Engineer: What is the target, and where is its site?

Analyst: It is a TfoX family protein from Enterobacteriaceae, possibly a single domain of it. The modelled site is mostly helical and mixes charged and hydrophobic side chains.

Engineer: The binder is an antibody Fv, and numbering is sequential along each chain.

The target sequence is: MRLSKYSLDAALKEKSTRNTRERLKDLPNMSFHLEAILGEVGIKDVRALRILGAKMCWLRLRQQNSLVTEKILFMLEGAIIGIHEAALPVARRQELAEWADSLTPKQEFPAELE

The starting design is: VH: QVQLQESGPGLVKPSETLSLTCTVSGFLGPDDEFHWVRQAPGKGLEWLGVIYVHGYPYYNTPFTSRLTISVDTSKNQFSLKLSSVTAADTAVYYCARQYGSPLLHWGQGTLVTVSS VL: EIVLTQSPDFQSVTPKEKVTITCRASQSVKNYLHWYQQKPDQSPKLLIKHASTLESGIPSRFSGSGSGTDFTLTINSLEAEDAATYYCQQFRRIPKTFGQGTKLEIK

A model of the two together, with the target as the first chain:
């Protein structure tokens, strides 16, 4: 894993996943459908989710399924840090929303899928 | 603590490929975003593109056919290749790290001159 | 693409005067706008983020205001070290864009 060896953030996330064998379905905000679409892009366990981070996981989902919404981004971040997506720190939610908004022309986000 | 340094040839011939490397001192995280910005002599700043450490680039529209941004995490480097250059590509090239939303850490810049 | 137009392009100013620089966006960027300072032969330096939030370590004589399409950078009592070119930058949409710059010189 090229990134986890050279990044303080990735090293910290890798360390946090070493102590337990957690399943994706055990994380907050995780649904059967979200777990399934993560699996389709090779994100099959908590370790992969935490190492890649919410932004990169969301981009992989978007590349495969244009119906993936900004709400999914918040759900992924909440799952990684262990909270409901509605409880995200305001600054982090705003950063994620601003980032997603910057990447999305009006027509790249078809009708919301949940 | 985080420092960036651009490197590469200062002179490139027209129609050839401009190739630059940005070396990052410090850790690369999964959320790190690295940008290339250029500045023609006496002109303003022009955003070229961004890449994540996982290798997902986004390019400014005029450059989508000529620009490749890539990352080598084993060397803490990300690179820019711009093909088919002309005199209009003469500029100082900066790499920059985004922290939050602003471009917070900048390299010192490297001048690339396109001339025969 | 969102075009940012700064005004003025150039201004020669006396120390201790108040300086106002404007940035107008071709479409709303909300408050997704940053200001950078670039001194001669140096890399750009962040001054203000999200239109109005002063970056840590930046003197309080700098301030920013505005939202949507119209933004202002103000230097309330110009110092000689403030001679530089100033750029606004929007981050609402890819591609990210900069204003053309405003160069300040000291008389």
């Amino acid at each position: 894993m090229r990134l986890s060896k050279y990044s303080l953030d990735a090293a910290l996330k890798e360390k946090s996943t070493r102590n337990t064998r957690e399943r994706l379905k055990d994380l907050p905000n995780m649904s059967f459908h979200l777990e399934a679409i993560l699996g389709e892009v090779g994100i099959k366990d908590v370790r992969a989710l935490r190492i890649l981070g919410a932004k990169m996981c969301w981009l992989r989902l978007r590349q495969q399924n244009s119906l993936v919404t900004e709400k999914i981004l918040f759900m992924l971040e909440g799952a990684i840090i262990g909270i409901h997506e509605a409880a995200l720190p305001v600054a982090r939610r705003q950063e994620l929303a601003e980032w997603a908004d910057s990447l999305t022309p009006k027509q790249e986000f078809p009708a919301e899928l949940e | 603590q985080v420092q960036l340094q651009e490197s590469g040839p200062g002179l490139v011939k027209p129609s050839e490929t401009l190739s630059l490397t940005c070396t990052v001192s410090g850790f690369l995280g999964p959320d790190d975003e690295f940008h290339w910005v250029r500045q023609a002599p006496g002109k303003g700043l022009e955003w070229l593109g961004v890449i994540y450490v996982h290798g997902y680039p986004y390019y400014n529209t005029p450059f989508t056919s000529r620009l490749t941004i890539s990352v080598d995490t084993s060397k803490n480097q990300f690179s820019l290749k711009l093909s088919s250059v002309t005199a209009a590509d003469t500029a100082v090239y900066y790499c920059a790290r985004q922290y939050g939303s602003p471009l917070l850490h900048w390299g010192q810049g490297t001048l690339v001159t396109v001339s025969s | 693409e969102i075009v940012l137009t700064q005004s003025p392009d150039f201004q020669s100013v006396t120390p201790k005067e108040k300086v106002t620089i404007t940035c107008r966006a071709s479409q709303s960027v909300k408050n997704y706008l940053h200001w950078y300072q670039q001194k001669p032969d140096q890399s750009p330096k962040l001054l203000i983020k999200h239109a109005s939030t002063l970056e840590s370590g930046i003197p309080s004589r700098f301030s920013g205001s505005g939202s949507g399409t119209d933004f202002t950078l103000t230097i309330n009592s110009l110092e000689a070290e403030d001679a530089a070119t100033y750029y606004c930058q929007q981050f609402r949409r890819i591609p990210k864009t900069f204003g053309q710059g405003t160069k300040l010189e000291i008389k």

Analyst: All structures and outcomes are computed, not measured, and each effect comes from comparing predicted interfaces. Every design is judged against the template, the best one so far. That is initially the starting antibody, which has no reliable placement on the target.

Engineer: What happens to binding when the binder carries light-chain p.Arg92Ser?

Analyst: It is predicted to deteriorate. The swap trades a long, positive side chain in CDR-L3 for a short, neutral one. Neither version docks convincingly, so contacts cannot explain the loss.

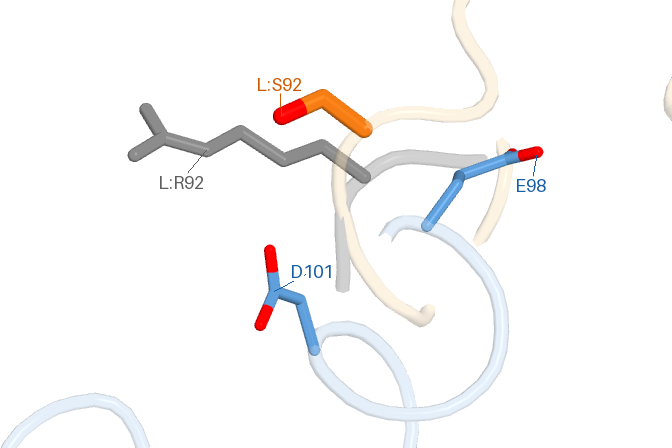
Light-chain p.Arg92Ser, with the old side chain in gray, the new one in orange, and target Glu98 and Asp101 in blue. In every panel, a dashed line is a polar contact in that particular model; only those that persist from model to model count as bonds in the text.

Engineer: Is binding enhanced by heavy-chain p.His54Leu?

Analyst: No, predicted binding is diminished. Leucine lacks histidine's ability to hydrogen-bond, which might matter here in CDR-H2, but the pose is uncertain before and after.

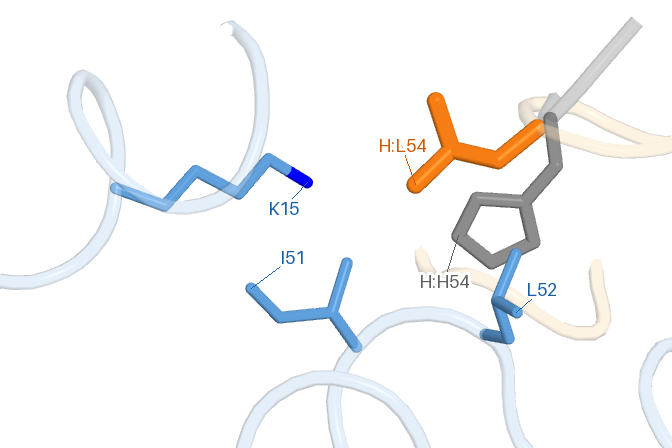
Heavy-chain p.His54Leu with target Lys15, Ile51 and Leu52, the old binder overlaid on the new pose.

Engineer: Pick the word for heavy-chain p.Tyr52Lys: stronger or weaker?

Analyst: Weaker, by prediction. An aromatic ring in CDR-H2 gives way to a flexible, charged chain, and there is still no dependable pose to interpret.

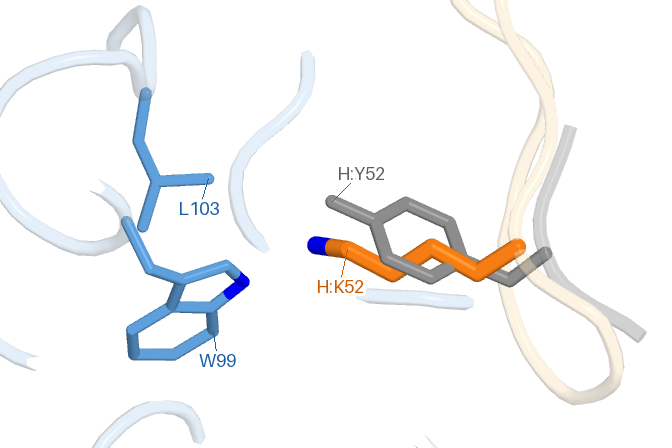
Heavy-chain p.Tyr52Lys with target Trp99 and Leu103, the old binder overlaid on the new pose.

Engineer: What does heavy-chain p.Phe27Met do?

Analyst: Binding is expected to stay level, so the template stands. The CDR-H1 phenylalanine has no assignable partners, and methionine makes no lasting contact with the target.

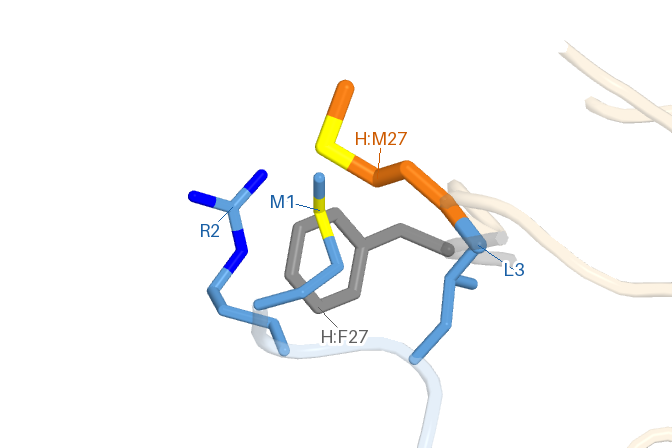
Heavy-chain p.Phe27Met with target Met1, Arg2 and Leu3, the old binder overlaid on the new pose.

Engineer: Does light-chain p.Arg93Glu enhance binding?

Analyst: No, it diminishes computed binding. This reverses a charge in CDR-L3. Neither pose is trustworthy, but together with the loss at neighboring position 92, it suggests that this loop benefits from positive charge.

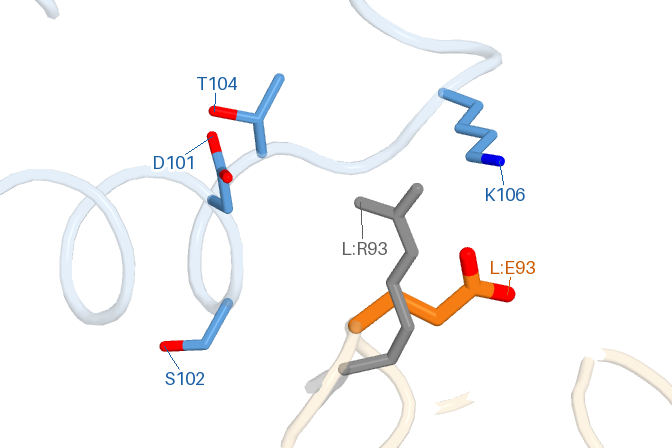
Light-chain p.Arg93Glu with target Asp101, Ser102, Thr104 and Lys106.

Engineer: Stronger or weaker with heavy-chain p.Tyr56Ser?

Analyst: Neither; the prediction is about equal, and the swap is not kept. The CDR-H2 tyrosine cannot be placed reliably in the template, and the small serine only grazes target Gln63.

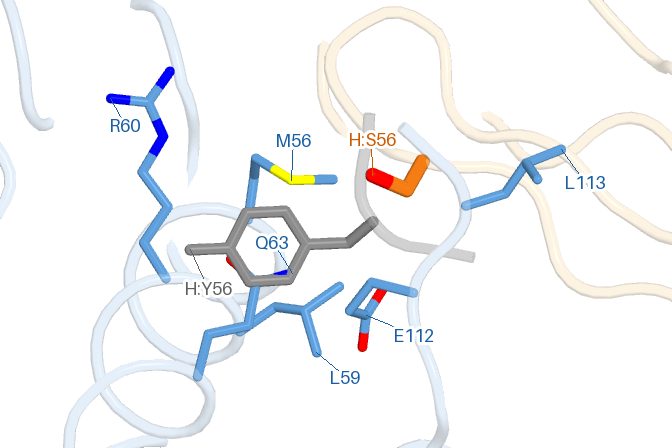
Heavy-chain p.Tyr56Ser with target Met56, Leu59, Arg60 and Gln63.

Engineer: What happens with light-chain p.Tyr32Arg?

Analyst: Predicted binding improves greatly, and this design becomes the template. Where the tyrosine version has no settled pose, the CDR-L1 arginine lies against target Glu98 and forms a salt bridge with target Asp101. Those acids sit about one helical turn apart, so a long, positive side chain can reach both, which plausibly anchors the antibody.

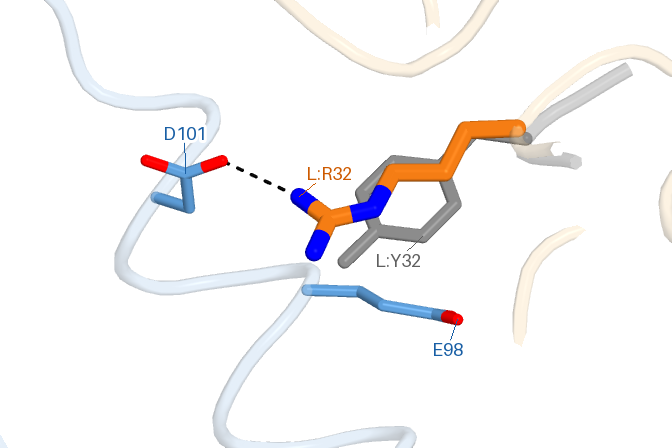
Light-chain p.Tyr32Arg with target Glu98 and Asp101.

Engineer: Is binding enhanced by heavy-chain p.Gly29Arg?

Analyst: No, it is modelled as essentially unaltered, so glycine stays. This CDR-H1 position goes from having no stable partner to a salt bridge with target Glu95. However, the arginine also approaches the positive target Arg92, and heavy-chain Pro30 loses its packing against target Gly53. Gain and costs may cancel.

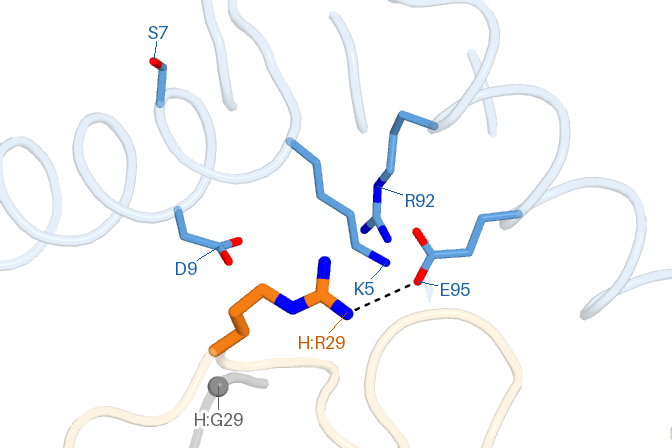
Heavy-chain p.Gly29Arg with target residues including Arg92 and Glu95.

Engineer: Which word fits heavy-chain p.Ser101His: stronger or weaker?

Analyst: Neither; computed binding is about equal, and the template is unchanged. The CDR-H3 serine just brushes target Glu98. Histidine rests against target Glu95 and Glu98 and hydrogen-bonds to the Glu95 backbone. The pose also moves, and the added contacts bring no clear benefit.

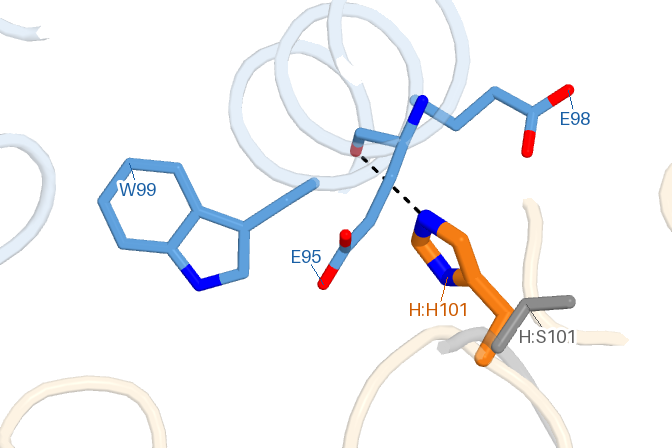
Heavy-chain p.Ser101His with target Glu95, Glu98 and Trp99.

Engineer: What happens with heavy-chain p.Ser101Tyr?

Analyst: Binding is predicted to deteriorate. Serine's faint contact with target Glu98 becomes a faint one with target Glu95, the antibody shifts, and light-chain Phe91 loses its packing against Glu98. Since histidine is tolerated, the longer tyrosine may exceed the room available.

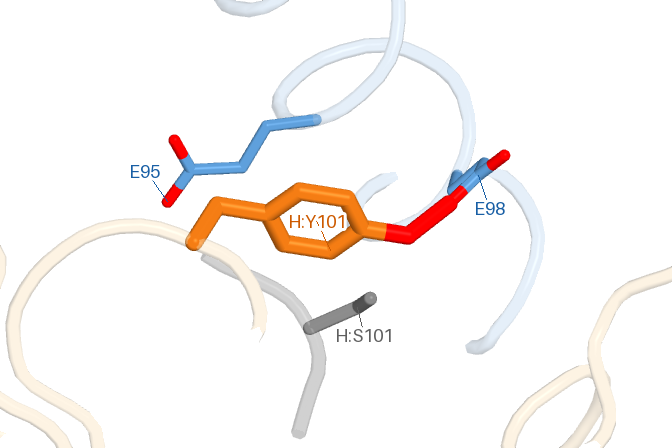
Heavy-chain p.Ser101Tyr with target Glu95 and Glu98, the old binder overlaid on the new pose.

Engineer: Does heavy-chain p.Gly100Ser enhance binding?

Analyst: No, the prediction is essentially unaltered, and the swap is dropped. Glycine in CDR-H3 hardly reaches target Glu95, while serine sits against it. That modest packing apparently adds little.

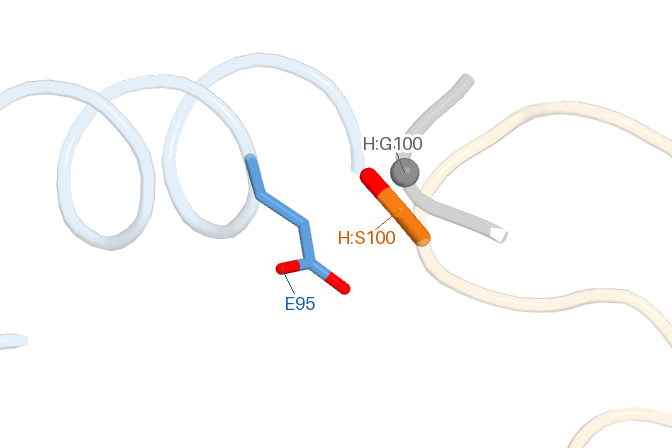
Heavy-chain p.Gly100Ser with target Glu95.

Engineer: Stronger or weaker for heavy-chain p.Gly55Met?

Analyst: Weaker, as modelled. The CDR-H2 glycine has no consistent contact, whereas methionine nestles against target Met56, Leu59 and Phe109 in a shifted pose. Those hydrophobic contacts look suitable and do not explain the decline. Perhaps the loop needs glycine's backbone freedom.

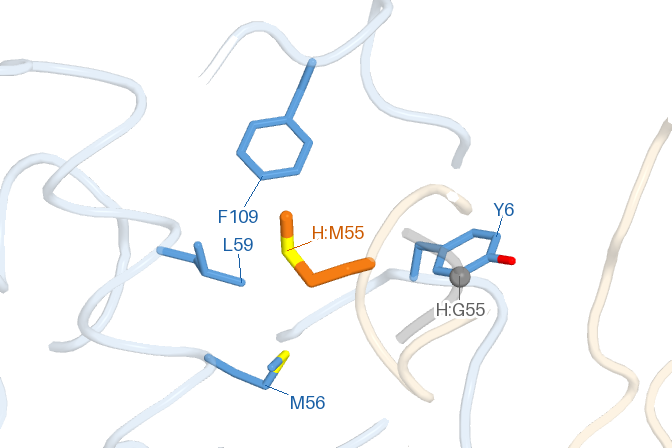
Heavy-chain p.Gly55Met with target Tyr6, Met56, Leu59 and Phe109, the old binder overlaid on the new pose.

Engineer: How does binding respond to heavy-chain p.Pro57Ala?

Analyst: It is predicted to improve, and the swap joins the template. The CDR-H2 proline has no persistent partner, and alanine only skims target Arg2, Leu3 and Ser4. But the pose changes and its neighbors engage: heavy-chain His54 packs against target Tyr6, heavy-chain Tyr58 meets target Met1, and the heavy-chain Gly55 backbone hydrogen-bonds to target Ser4. Removing proline's rigid ring may let the loop settle better.

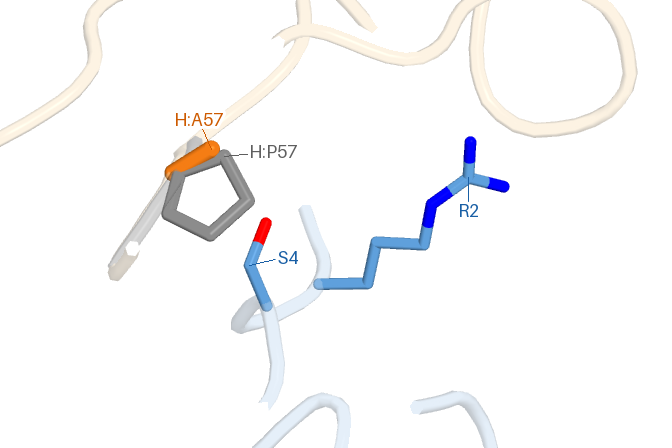
Heavy-chain p.Pro57Ala with target Arg2 and Ser4, the old binder overlaid on the new pose.

Engineer: Is binding enhanced by light-chain p.Phe91Tyr?

Analyst: No, it is expected to diminish. Either ring in CDR-L3 lies against target Glu98, but with tyrosine, light-chain His50 in CDR-L2 loses its hydrogen bonds to target Gln94 and Glu98. The added hydroxyl seems to disturb that polar network.

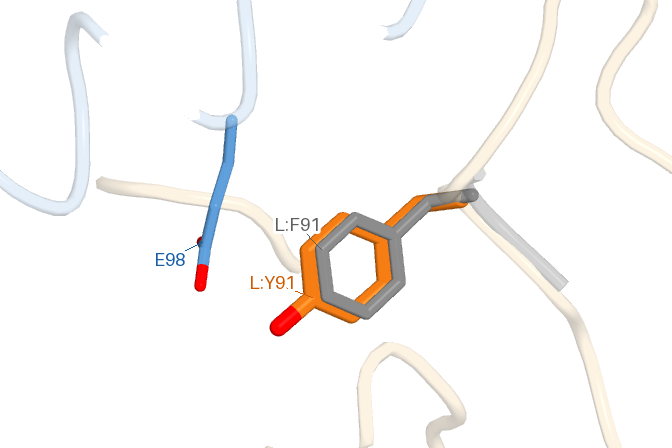
Light-chain p.Phe91Tyr with target Glu98.

Engineer: Pick the word for heavy-chain p.Gly100Arg: stronger or weaker?

Analyst: Stronger, by prediction, and it becomes the template. Glycine merely grazes target Glu95, while arginine extends from CDR-H3 to form a salt bridge with target Glu77 and packs against target Arg92 despite their like charges. There are other apparent costs: heavy-chain Glu33 comes close to target Glu95, heavy-chain Asp31 loses its packing against target Lys55, and light-chain Phe91 loses its own against target Glu98. Since serine here makes little difference, arginine's reach and charge probably account for the gain.

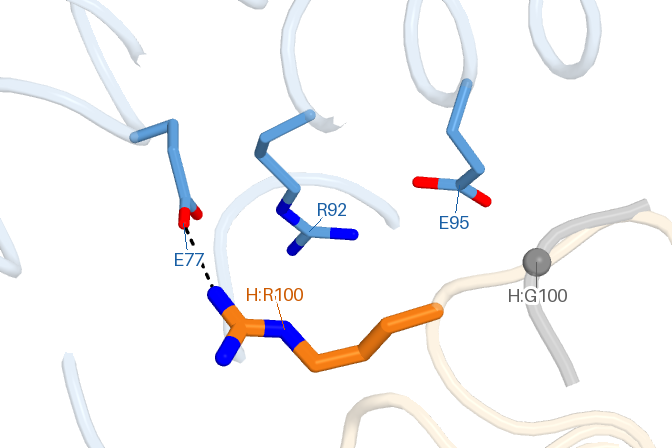
Heavy-chain p.Gly100Arg with target Glu77, Arg92 and Glu95.

Engineer: Which design is best overall?

Analyst: The one combining light-chain p.Tyr32Arg with heavy-chain p.Pro57Ala/p.Gly100Arg. Its predicted binding is far better than the start's, and its interface is modelled with confidence.

Its sequence is: VH: QVQLQESGPGLVKPSETLSLTCTVSGFLGPDDEFHWVRQAPGKGLEWLGVIYVHGYAYYNTPFTSRLTISVDTSKNQFSLKLSSVTAADTAVYYCARQYRSPLLHWGQGTLVTVSS VL: EIVLTQSPDFQSVTPKEKVTITCRASQSVKNRLHWYQQKPDQSPKLLIKHASTLESGIPSRFSGSGSGTDFTLTINSLEAEDAATYYCQQFRRIPKTFGQGTKLEIK

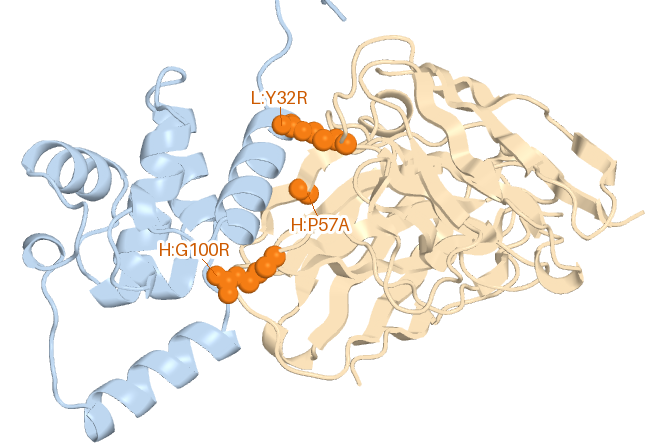
The whole final complex, with the target pale blue, the binder pale orange and side chains that differ from the start as orange spheres.

Engineer: What does this target want from a binder?

Analyst: The predictions favor long, positive side chains that reach its acids, above all light-chain Arg32 at target Glu98 and Asp101, then heavy-chain Arg100 at target Glu77. In the final model, light-chain Arg92 and Arg93 also pair with target Asp101, the former reaching target Glu112 too. Light-chain His50 supplies hydrogen bonds to target Gln94 and Glu98, while acidic heavy-chain Asp31 and Glu33 pair with target Arg92 and Lys55, respectively.

Rings cover the hydrophobic surface. Heavy-chain Tyr52 and His54 lie against target Met56 and hydrogen-bond to target Trp99 and the target Leu52 backbone, respectively. Heavy-chain Tyr56 meets target Met56 and Leu59, although serine is tolerated there in the starting design. Heavy-chain Tyr58 and light-chain Ile94 cover target Leu103.

The predictions also favor alanine over proline at heavy-chain 57 and glycine over methionine at heavy-chain 55. They disfavor tyrosine at heavy-chain 101 or light-chain 91 and, with less structural support, losing the CDR-L3 arginines or the rings at heavy-chain 52 and 54. A new contact alone is no promise of better predicted binding, so weigh it against what moves or is lost around it.